# Mutating a minibinder against 5-formyltetrahydrofolate cyclo-ligase

The target is 5-formyltetrahydrofolate cyclo-ligase from Porphyromonas.

Target sequence: MKIAERAFELLRVEEATNVALFLSMPDEVETSYLIQMLGKQGRHTLLVPRVEDEQTIRFYKLQNPQDYQLSGYGILEPKDDVSKALVPEVMIVPGVAFDACGGRVGRGKGYYDRYFELHHDVIRKKIAIGYQLQVMEEPLPMEPFDERMDALVTEEKTYWF

Starting binder: MLQDEDEFEILSEQPVILRFGDEREIPVRLGEVRDRETGDLYEVIYRMVEGDPVILAQEELPQ

Folding the sequences together gives this model.
Amino acid sequence: MKIAERAFELLRVEEATNVALFLSMPDEVETSYLIQMLGKQGRHTLLVPRVEDEQTIRFYKLQNPQDYQLSGYGILEPKDDVSKALVPEVMIVPGVAFDACGGRVGRGKGYYDRYFELHHDVIRKKIAIGYQLQVMEEPLPMEPFDERMDALVTEEKTYWF
Amino acid sequence: MLQDEDEFEILSEQPVILRFGDEREIPVRLGEVRDRETGDLYEVIYRMVEGDPVILAQEELPQ
């Protein structure tokens, strides 16, 4: 809840139309409260990631329930349409580890780093969220073209880079 | 969007896996709820977070 509240405070005054975030895996910061708060505010189009192949991620509106198809095996999937992908102006970004200088390391697939490079002319702000224990004392190993975050929110504080 | 659990009544639900490509599979619940104040019906996707039903997406159902 503290992380959701801090992240919401950063976003509540943001004039961006398209805001990306993510639906949390078990070892990621819980984003459900943040999604709910932003949905109630109603100022942004909320986008979520879809892995398209081993190298490609795209973002799509978090759609109304009727835009999904339920299989007989209990799998709920978006009705496919790549033409509906959007590019976010502001991104809430997951990570495995962070540092105090805007460094972020993901799960090792590079989806977000490639996405940042591809869309650097549209993406205005990258806000990482994580737990304080994920913030390393030493600088993370970064490649020269890896992009740094603009902010990091934890349950303890907000970092600005 | 419906927010507090006392604002709505869950009429039906089922656990499902929300899949966004092969690598992100998110356990959620697909359900139908009623707004207690207005009586309006919604289809919802929600997660249980620390005992709270947190609505992620909703769409009003025709009456």
């Amino acid at each position: 809840m503290k992380i959701a509240e801090r992240a919401f405070e950063l976003l509540r005054v943001e004039e961006a139309t398209n805001v990306a975030l993510f639906l949390s895996m078990p070892d990621e910061v819980e984003t459900s409260y943040l999604i709910q708060m932003l949905g109630k505010q109603g100022r942004h189009t909320l986008l979520v990631p879809r892995v398209e192949d081993e190298q490609t991620i795209r973002f799509y509106k978090l759609q109304n329930p009727q835009d999904y198809q339920l299989s007989g095996y209990g799998i709920l999937e978006p009705k496919d349409d790549v033409s509906k992908a959007l590019v976010p102006e502001v991104m809430i970004v997951p990570g495995v580890a962070f540092d105090a200088c805007g460094g972020r390391v993901g799960r090792g697939k590079g989806y977000y780093d490639r996405y940042f490079e591809l869309h650097h002319d549209v993406i205005r702000k990258k806000i990482a969220i994580g737990y304080q224990l994920q913030v390393m004392e030493e600088p993370l190993p970064m490649e020269p073209f890896d992009e740094r975050m603009d902010a990091l929110v934890t349950e303890e504080k907000t970092y600005w880079f | 969007m419906l927010q507090d659990e006392d604002e709505f009544e869950i009429l039906s639900e089922q656990p499902v896996i929300l899949r966004f490509g092969d690598e992100r599979e998110i356990p959620v619940r697909l359900g139908e709820v009623r707004d207690r104040e207005t009586g309006d019906l919604y289809e919802v996707i929600y997660r249980m977070v620390e005992g709270d039903p947190v609505i992620l997406a909703q769409e009003e159902l025709p009456q």

The structures and binding effects described here may be plausible, but all are computed, not measured.

## Val44Leu

Does the binder mutation Val44Leu leave binding better or worse than in the starting design?

Prediction: Better. On the binder's third strand, either side chain only grazes target Pro65, so direct contacts do not explain the gain. Elsewhere, target Gln36 trades a hydrogen bond to the backbone of binder Gln3 for one to that of binder Ile55. This mutant becomes the parent, the best design so far.

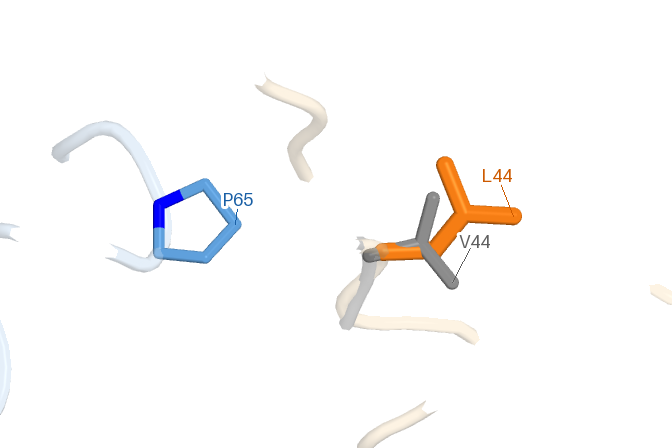
Val44Leu beside target Pro65, with the old side chain gray, the new one orange and the target blue. Dashes in these pictures mark polar contacts in a single prediction; the description keeps to bonds found in a majority of the models.

## Phe20Trp + Glu25Val

Is Phe20Trp + Glu25Val positive, negative or null for affinity?

Prediction: Negative, most likely. Phe20, on the binder's first strand, nestles among target Leu23, Val48, Arg50, Tyr68 and Pro78. Tryptophan loses the Leu23 contact, while binder residue 25 stays peripheral. The larger ring may fit less well, though neither mutation is tested alone.

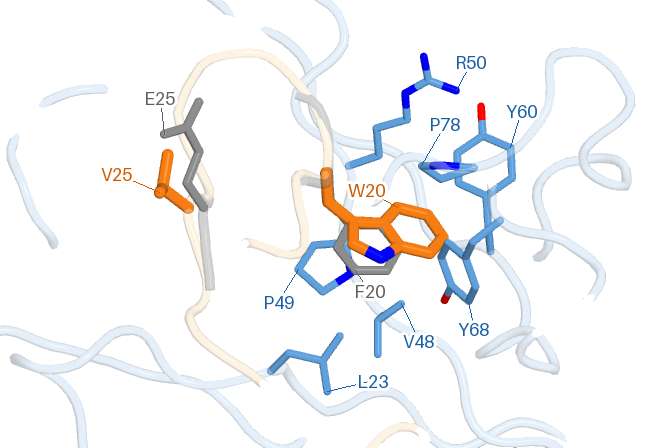
Phe20Trp + Glu25Val, with target Leu23, Val48, Arg50, Tyr68 and Pro78.

## Val16Glu + Gly21Met

What does Val16Glu + Gly21Met do to affinity?

Prediction: Lowers it sharply. In the parent's first strand, Val16 rests against target Leu70 and Leu76, and Gly21 skims target Arg50 and Val51. The mutant cannot be placed reliably, so its contacts are unknown. A charge beside two leucines, or bulk where there was no side chain, could be responsible.

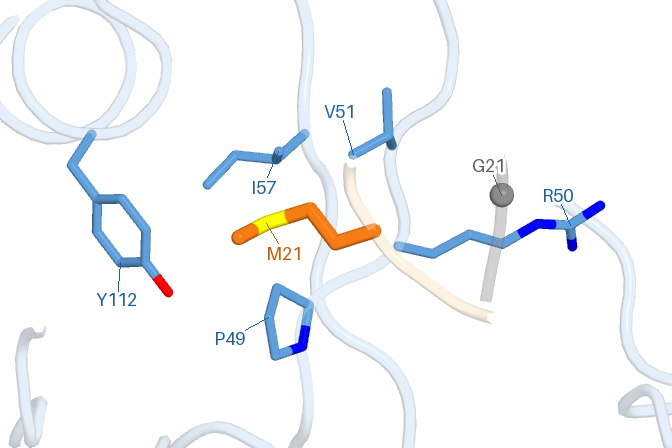
Gly21Met laid onto the parent's pose, near target Pro49, Arg50 and Val51.

## Phe20Tyr

Does Phe20Tyr improve recognition of the target?

Prediction: No, recognition worsens. The ring stays in its pocket, gaining target Pro49 but losing target Tyr68. Tyrosine adds only a hydroxyl, which suggests that this largely nonpolar site accommodates a polar tip poorly.

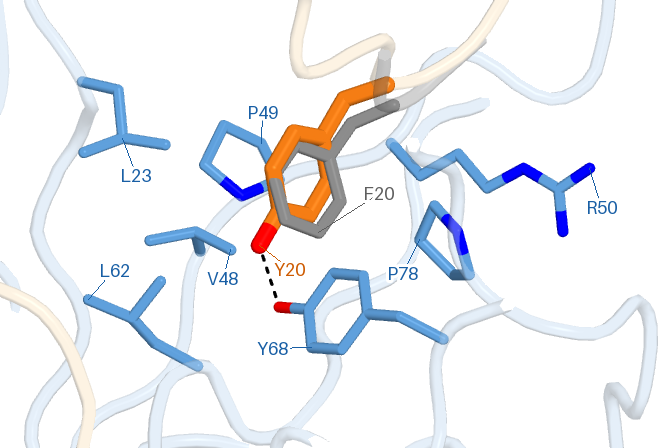
Phe20Tyr among target Leu23, Val48, Pro49, Arg50, Tyr68 and Pro78.

## Leu18Val

Up, down or flat: where does Leu18Val take binding?

Prediction: Flat. Valine at this first-strand position reaches target Tyr68 and Leu76, just as leucine does. The smaller hydrophobic side chain seems sufficient but offers no advantage, and the parent keeps Leu18.

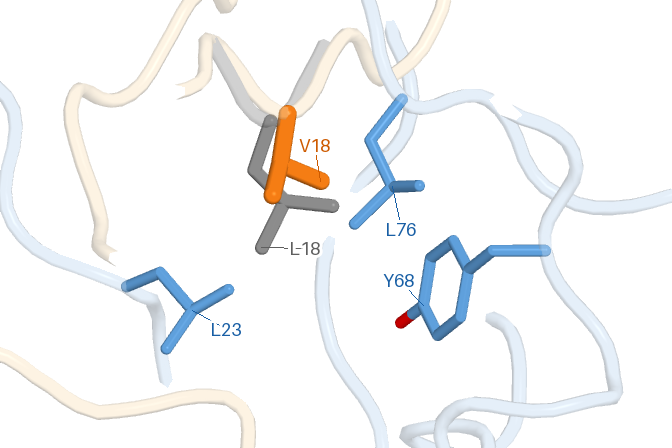
Leu18Val with target Leu23, Tyr68 and Leu76.

## Asp4Ser + Glu59Ser

Does the Asp4Ser + Glu59Ser mutant bind better or worse than the parent?

Prediction: Neither; binding looks about equal. Glu59, on the binder's fourth strand, lies against target Asn64, Pro65 and Gln66 and hydrogen-bonds to the Gln66 backbone. Serine hardly reaches that loop, and binder residue 4 loses its faint contact with target Lys40. These contacts appear dispensable, and the parent is unchanged.

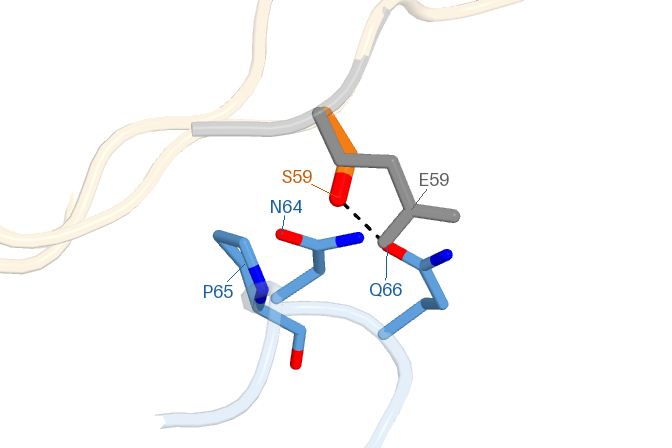
Glu59Ser beside target Asn64, Pro65 and Gln66.

## Arg19Tyr + Leu30Tyr

Would you rate Arg19Tyr + Leu30Tyr positive, negative or null for affinity?

Prediction: Null, most likely. Binder Tyr19 gives up arginine's salt bridge to target Glu77, but still lies against target Ile75 and Glu77 and pairs backbone to backbone with target Leu76. Binder Tyr30, on the second strand, meets target Leu70 and Leu76 more fully than leucine does. Loss and gain may cancel; neither mutation is kept.

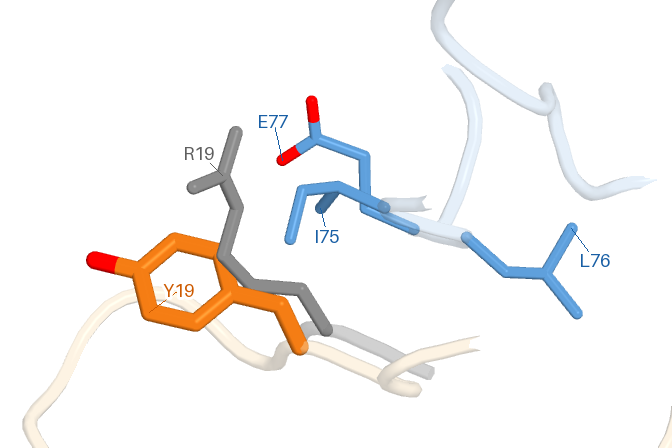
Arg19Tyr alongside target Ile75, Leu76 and Glu77.

## Val54Glu + Glu59Lys

What happens to affinity with Val54Glu + Glu59Lys?

Prediction: It falls steeply. On the binder's fourth strand, Val54 sits against Ser32, Tyr33 and Gln36 of a target helix. Glutamate retains only Ser32, and binder Val49 also lets go of target Tyr33. Binder Lys59 loses target Asn64 and the hydrogen bond to target Gln66. A charge may disrupt packing on the helix, but this pair alone cannot assign blame.

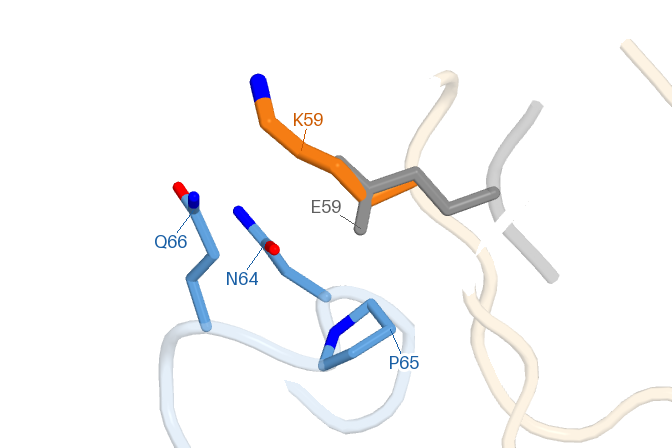
Glu59Lys near target Asn64, Pro65 and Gln66.

## Asp22Ser + Tyr46Phe

Does Asp22Ser + Tyr46Phe confer improved recognition?

Prediction: Yes, recognition improves. Binder loop residue 22 only brushes target Val51 before and after, and third-strand residue 46 has no lasting target contact. Elsewhere, binder Arg47 regains a hydrogen bond to the target Ser24 backbone, and binder Arg24 meets target Pro49 and is no longer near the like-charged target Arg107. The benefit may be indirect, although similar shifts occur in mutants that do not improve. Both mutations pass into the parent.

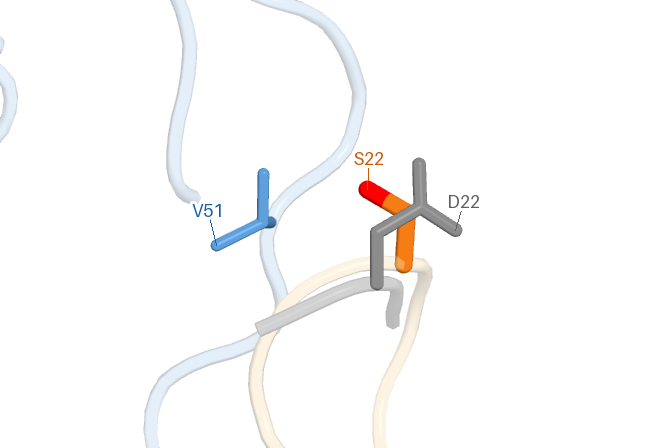
Asp22Ser near target Val51.

## Arg47Lys + Ala57Ser

Does binding go up, go down or stay flat with Arg47Lys + Ala57Ser?

Prediction: Up. Lys47, on the binder's third strand, preserves the hydrogen bond to the target Ser24 backbone and the salt bridge to target Glu30, and now also packs against Glu30. On the fourth strand, Ser57 offers a hydroxyl that alanine lacks, bonding to the target Gln63 backbone while settling against target Pro65. Either mutation could supply the gain, and both are carried forward.

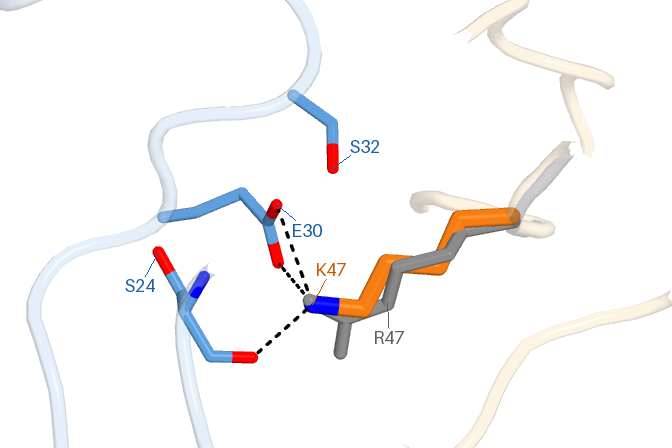
Arg47Lys with target Ser24, Glu30 and Ser32.

## Arg19Pro

Is binding better or worse than the parent's after Arg19Pro?

Prediction: Worse. Proline still touches target Ile75 but loses the salt bridge to target Glu77 and the backbone pairing with target Leu76. The earlier Tyr19 mutant tolerates losing that salt bridge, so the backbone is the likelier cause: proline has no amide hydrogen to donate and suits strands poorly.

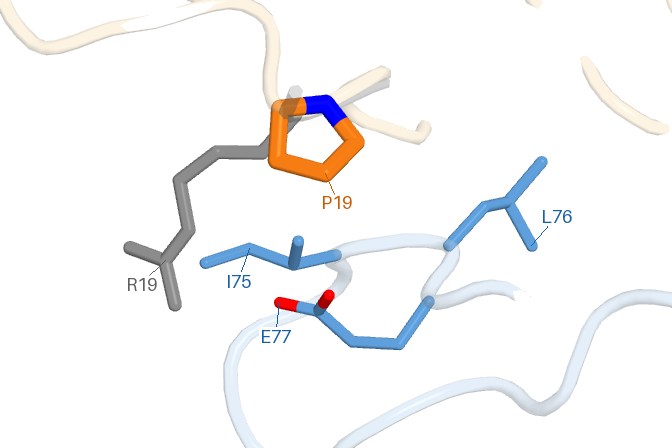
Arg19Pro beside target Ile75, Leu76 and Glu77.

## Ser12Glu

Is the effect of Ser12Glu on affinity positive, negative or null?

Prediction: Null, most likely. Neither side chain at this first-strand position contacts the target consistently, which probably explains why the added charge matters little. The parent keeps Ser12.

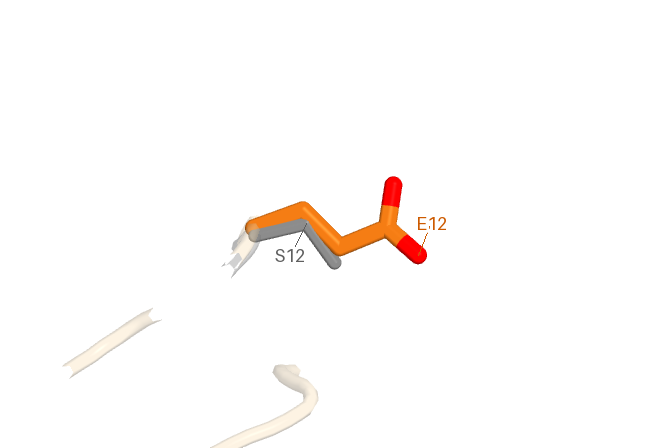
Ser12Glu, with no target residue close enough to draw.

## Glu5Leu

What does Glu5Leu do to affinity for the target?

Prediction: Lowers it. Glu5, in the binder's N-terminal loop, grazes target Lys40, whereas leucine makes no stable contact. Binder Met1 and Leu2 pick up target Lys40 and Gly39, but binder Glu23, Arg24 and Ile26 each lose some packing. Weaker charge attraction may contribute, though the contacts give no clear explanation.

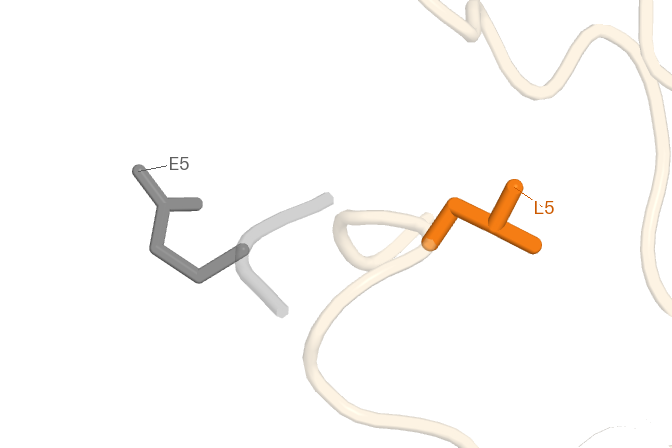
Glu5Leu, with the parent laid onto the new pose and no target residue near enough to draw.

## Glu59Gln + Leu61Ser

Does Glu59Gln + Leu61Ser help the binder recognize its target?

Prediction: No, recognition worsens. Binder Gln59 keeps glutamate's contacts with target Asn64, Pro65 and Gln66 and adds a hydrogen bond to Gln66. Residue 61, in the binder's tail, only skims target Gln66 either way. These local contacts do not account for the decline.

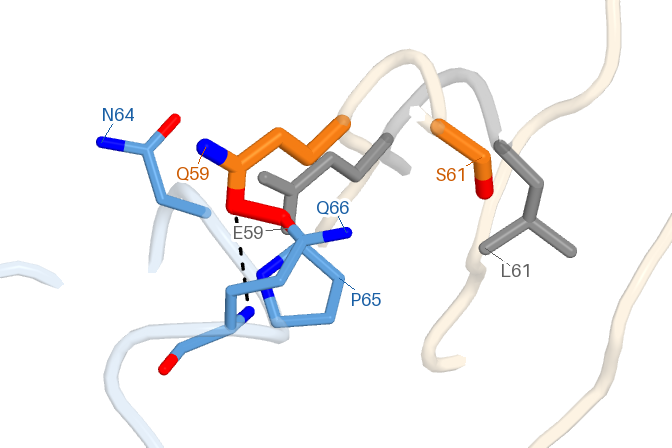
Glu59Gln + Leu61Ser near target Asn64, Pro65 and Gln66.

## Phe20Gly + Glu25Gly

Up, down or flat: how does Phe20Gly + Glu25Gly affect binding?

Prediction: Down. Binder Gly20 has no ring to fill the pocket, while residue 25 remains at the fringe of target Met25. Binder Arg24 also loses its hydrogen bond to target Leu23 and its salt bridge to target Glu28. Lost packing and a more flexible backbone are both plausible causes.

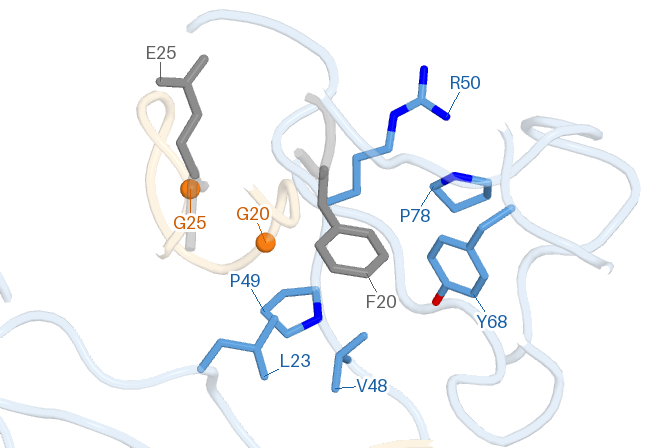
Phe20Gly + Glu25Gly, with target Leu23, Val48, Arg50, Tyr68 and Pro78.

## Gly31Ala

Does Gly31Ala leave binding better or worse than in the parent?

Prediction: Worse. This second-strand position has no persistent target contact with either residue, yet binder Arg24, Ile26 and Pro27 lose their packing against target Pro49, Ser24 and Pro26, respectively. The added methyl may alter how the strand sits.

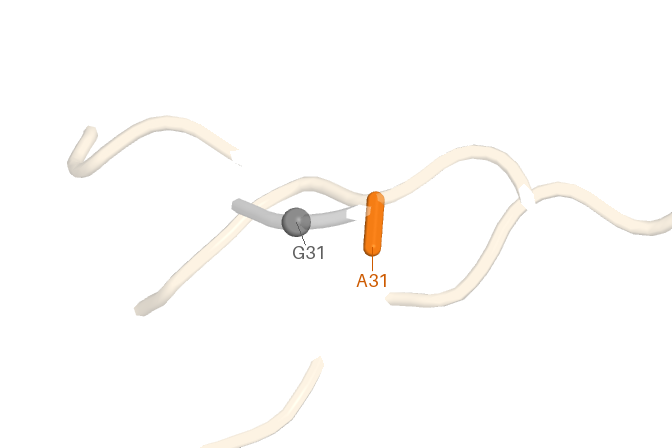
Gly31Ala, with no target residue within drawing range.

## Gln3Asp + Arg19Pro

Does Gln3Asp + Arg19Pro rate as positive, negative or null for affinity?

Prediction: Negative, most likely. Asp3, in the binder's N-terminal loop, adds a salt bridge to target Lys40. Binder Pro19 again loses the backbone pairing with target Leu76 and the salt bridge to target Glu77. Since proline alone is unfavorable, the new charge pair apparently fails to compensate.

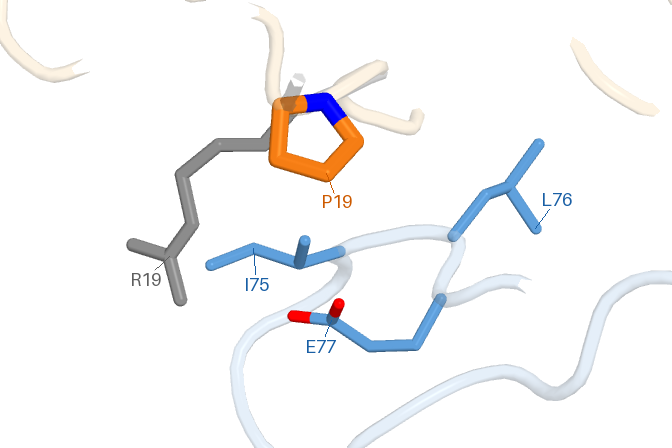
Arg19Pro with target Ile75, Leu76 and Glu77.

## Glu59Lys

What does Glu59Lys alone do to affinity?

Prediction: Leaves it about unchanged. Lysine still lies against target Asn64, Pro65 and Gln66, though without the hydrogen bond to the Gln66 backbone. This tolerance points to Val54Glu as the main problem in the earlier pair, with the caveat that the parent has since changed. Binder Glu59 stays.

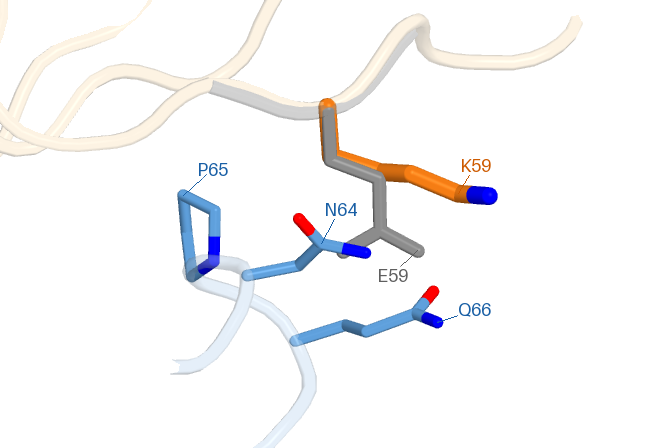
Glu59Lys beside target Asn64, Pro65 and Gln66.

## Phe20Gly + Leu44Val

Does Phe20Gly + Leu44Val improve recognition?

Prediction: No, recognition worsens. Binder Gly20 forms a backbone hydrogen bond with target Val51 but gives up the ring's packing, and binder Arg19 loses its pairing with target Leu76. Binder residue 44 still only grazes target Pro65. Removing the ring and undoing the favorable Val44Leu may both contribute.

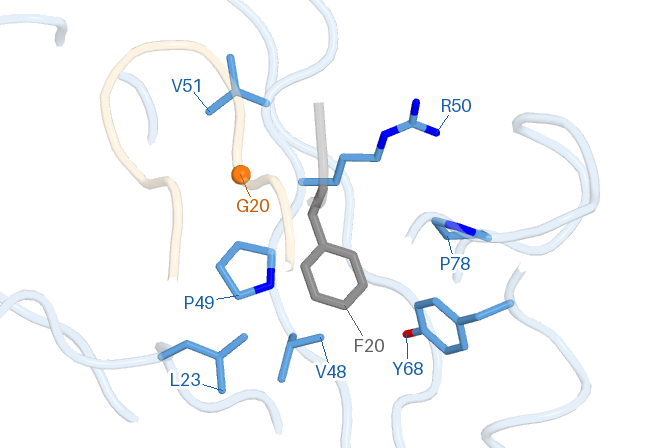
Phe20Gly among target Leu23, Val48, Arg50, Val51, Tyr68 and Pro78.

## What this target wants from a binder

The best design carries Asp22Ser + Val44Leu + Tyr46Phe + Arg47Lys + Ala57Ser. It is predicted to bind far better than the starting design, with a confidently modelled interface.

Final binder: MLQDEDEFEILSEQPVILRFGSEREIPVRLGEVRDRETGDLYELIFKMVEGDPVILSQEELPQ

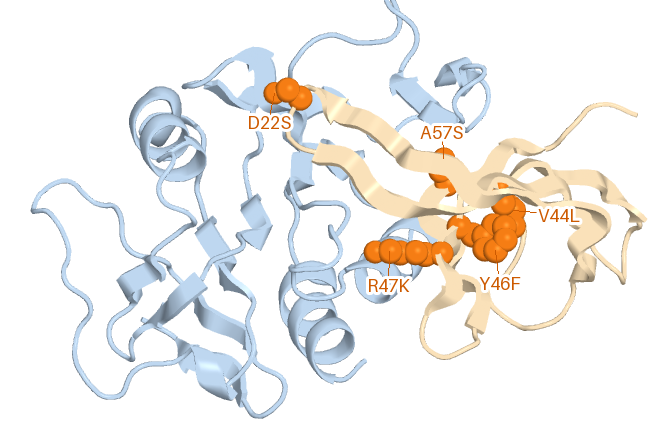
The final complex, with the target pale blue, the binder pale orange and the side chains that differ from the start as orange spheres.

The predictions favor a binder strand whose Ile17 and Arg19 pair with the target backbone at Gly74 and Leu76, with hydrophobic side chains at binder positions 16 and 18 covering target Tyr68, Leu70 and Leu76. Phenylalanine is the best residue tried at binder position 20, and a compact nonpolar residue appears to suit position 54, against the target helix.

Around this core, the favored design pairs binder Glu23, Arg24 and Lys47 with target Lys109, Glu28 and Glu30, respectively, and offers binder Ser57 to the target Gln63 backbone. The predictions also favor binder Leu44, and Ser22 together with Phe46, despite their scant target contact. Binder positions 12 and 59 appear tolerant.

In the binder, the predictions argue against proline at 19, tyrosine at 20, alanine at 31 and leucine at 5. On the weaker evidence of paired mutations, they also disfavor glycine or tryptophan at 20, glutamate at 54, Val16Glu + Gly21Met and Glu59Gln + Leu61Ser.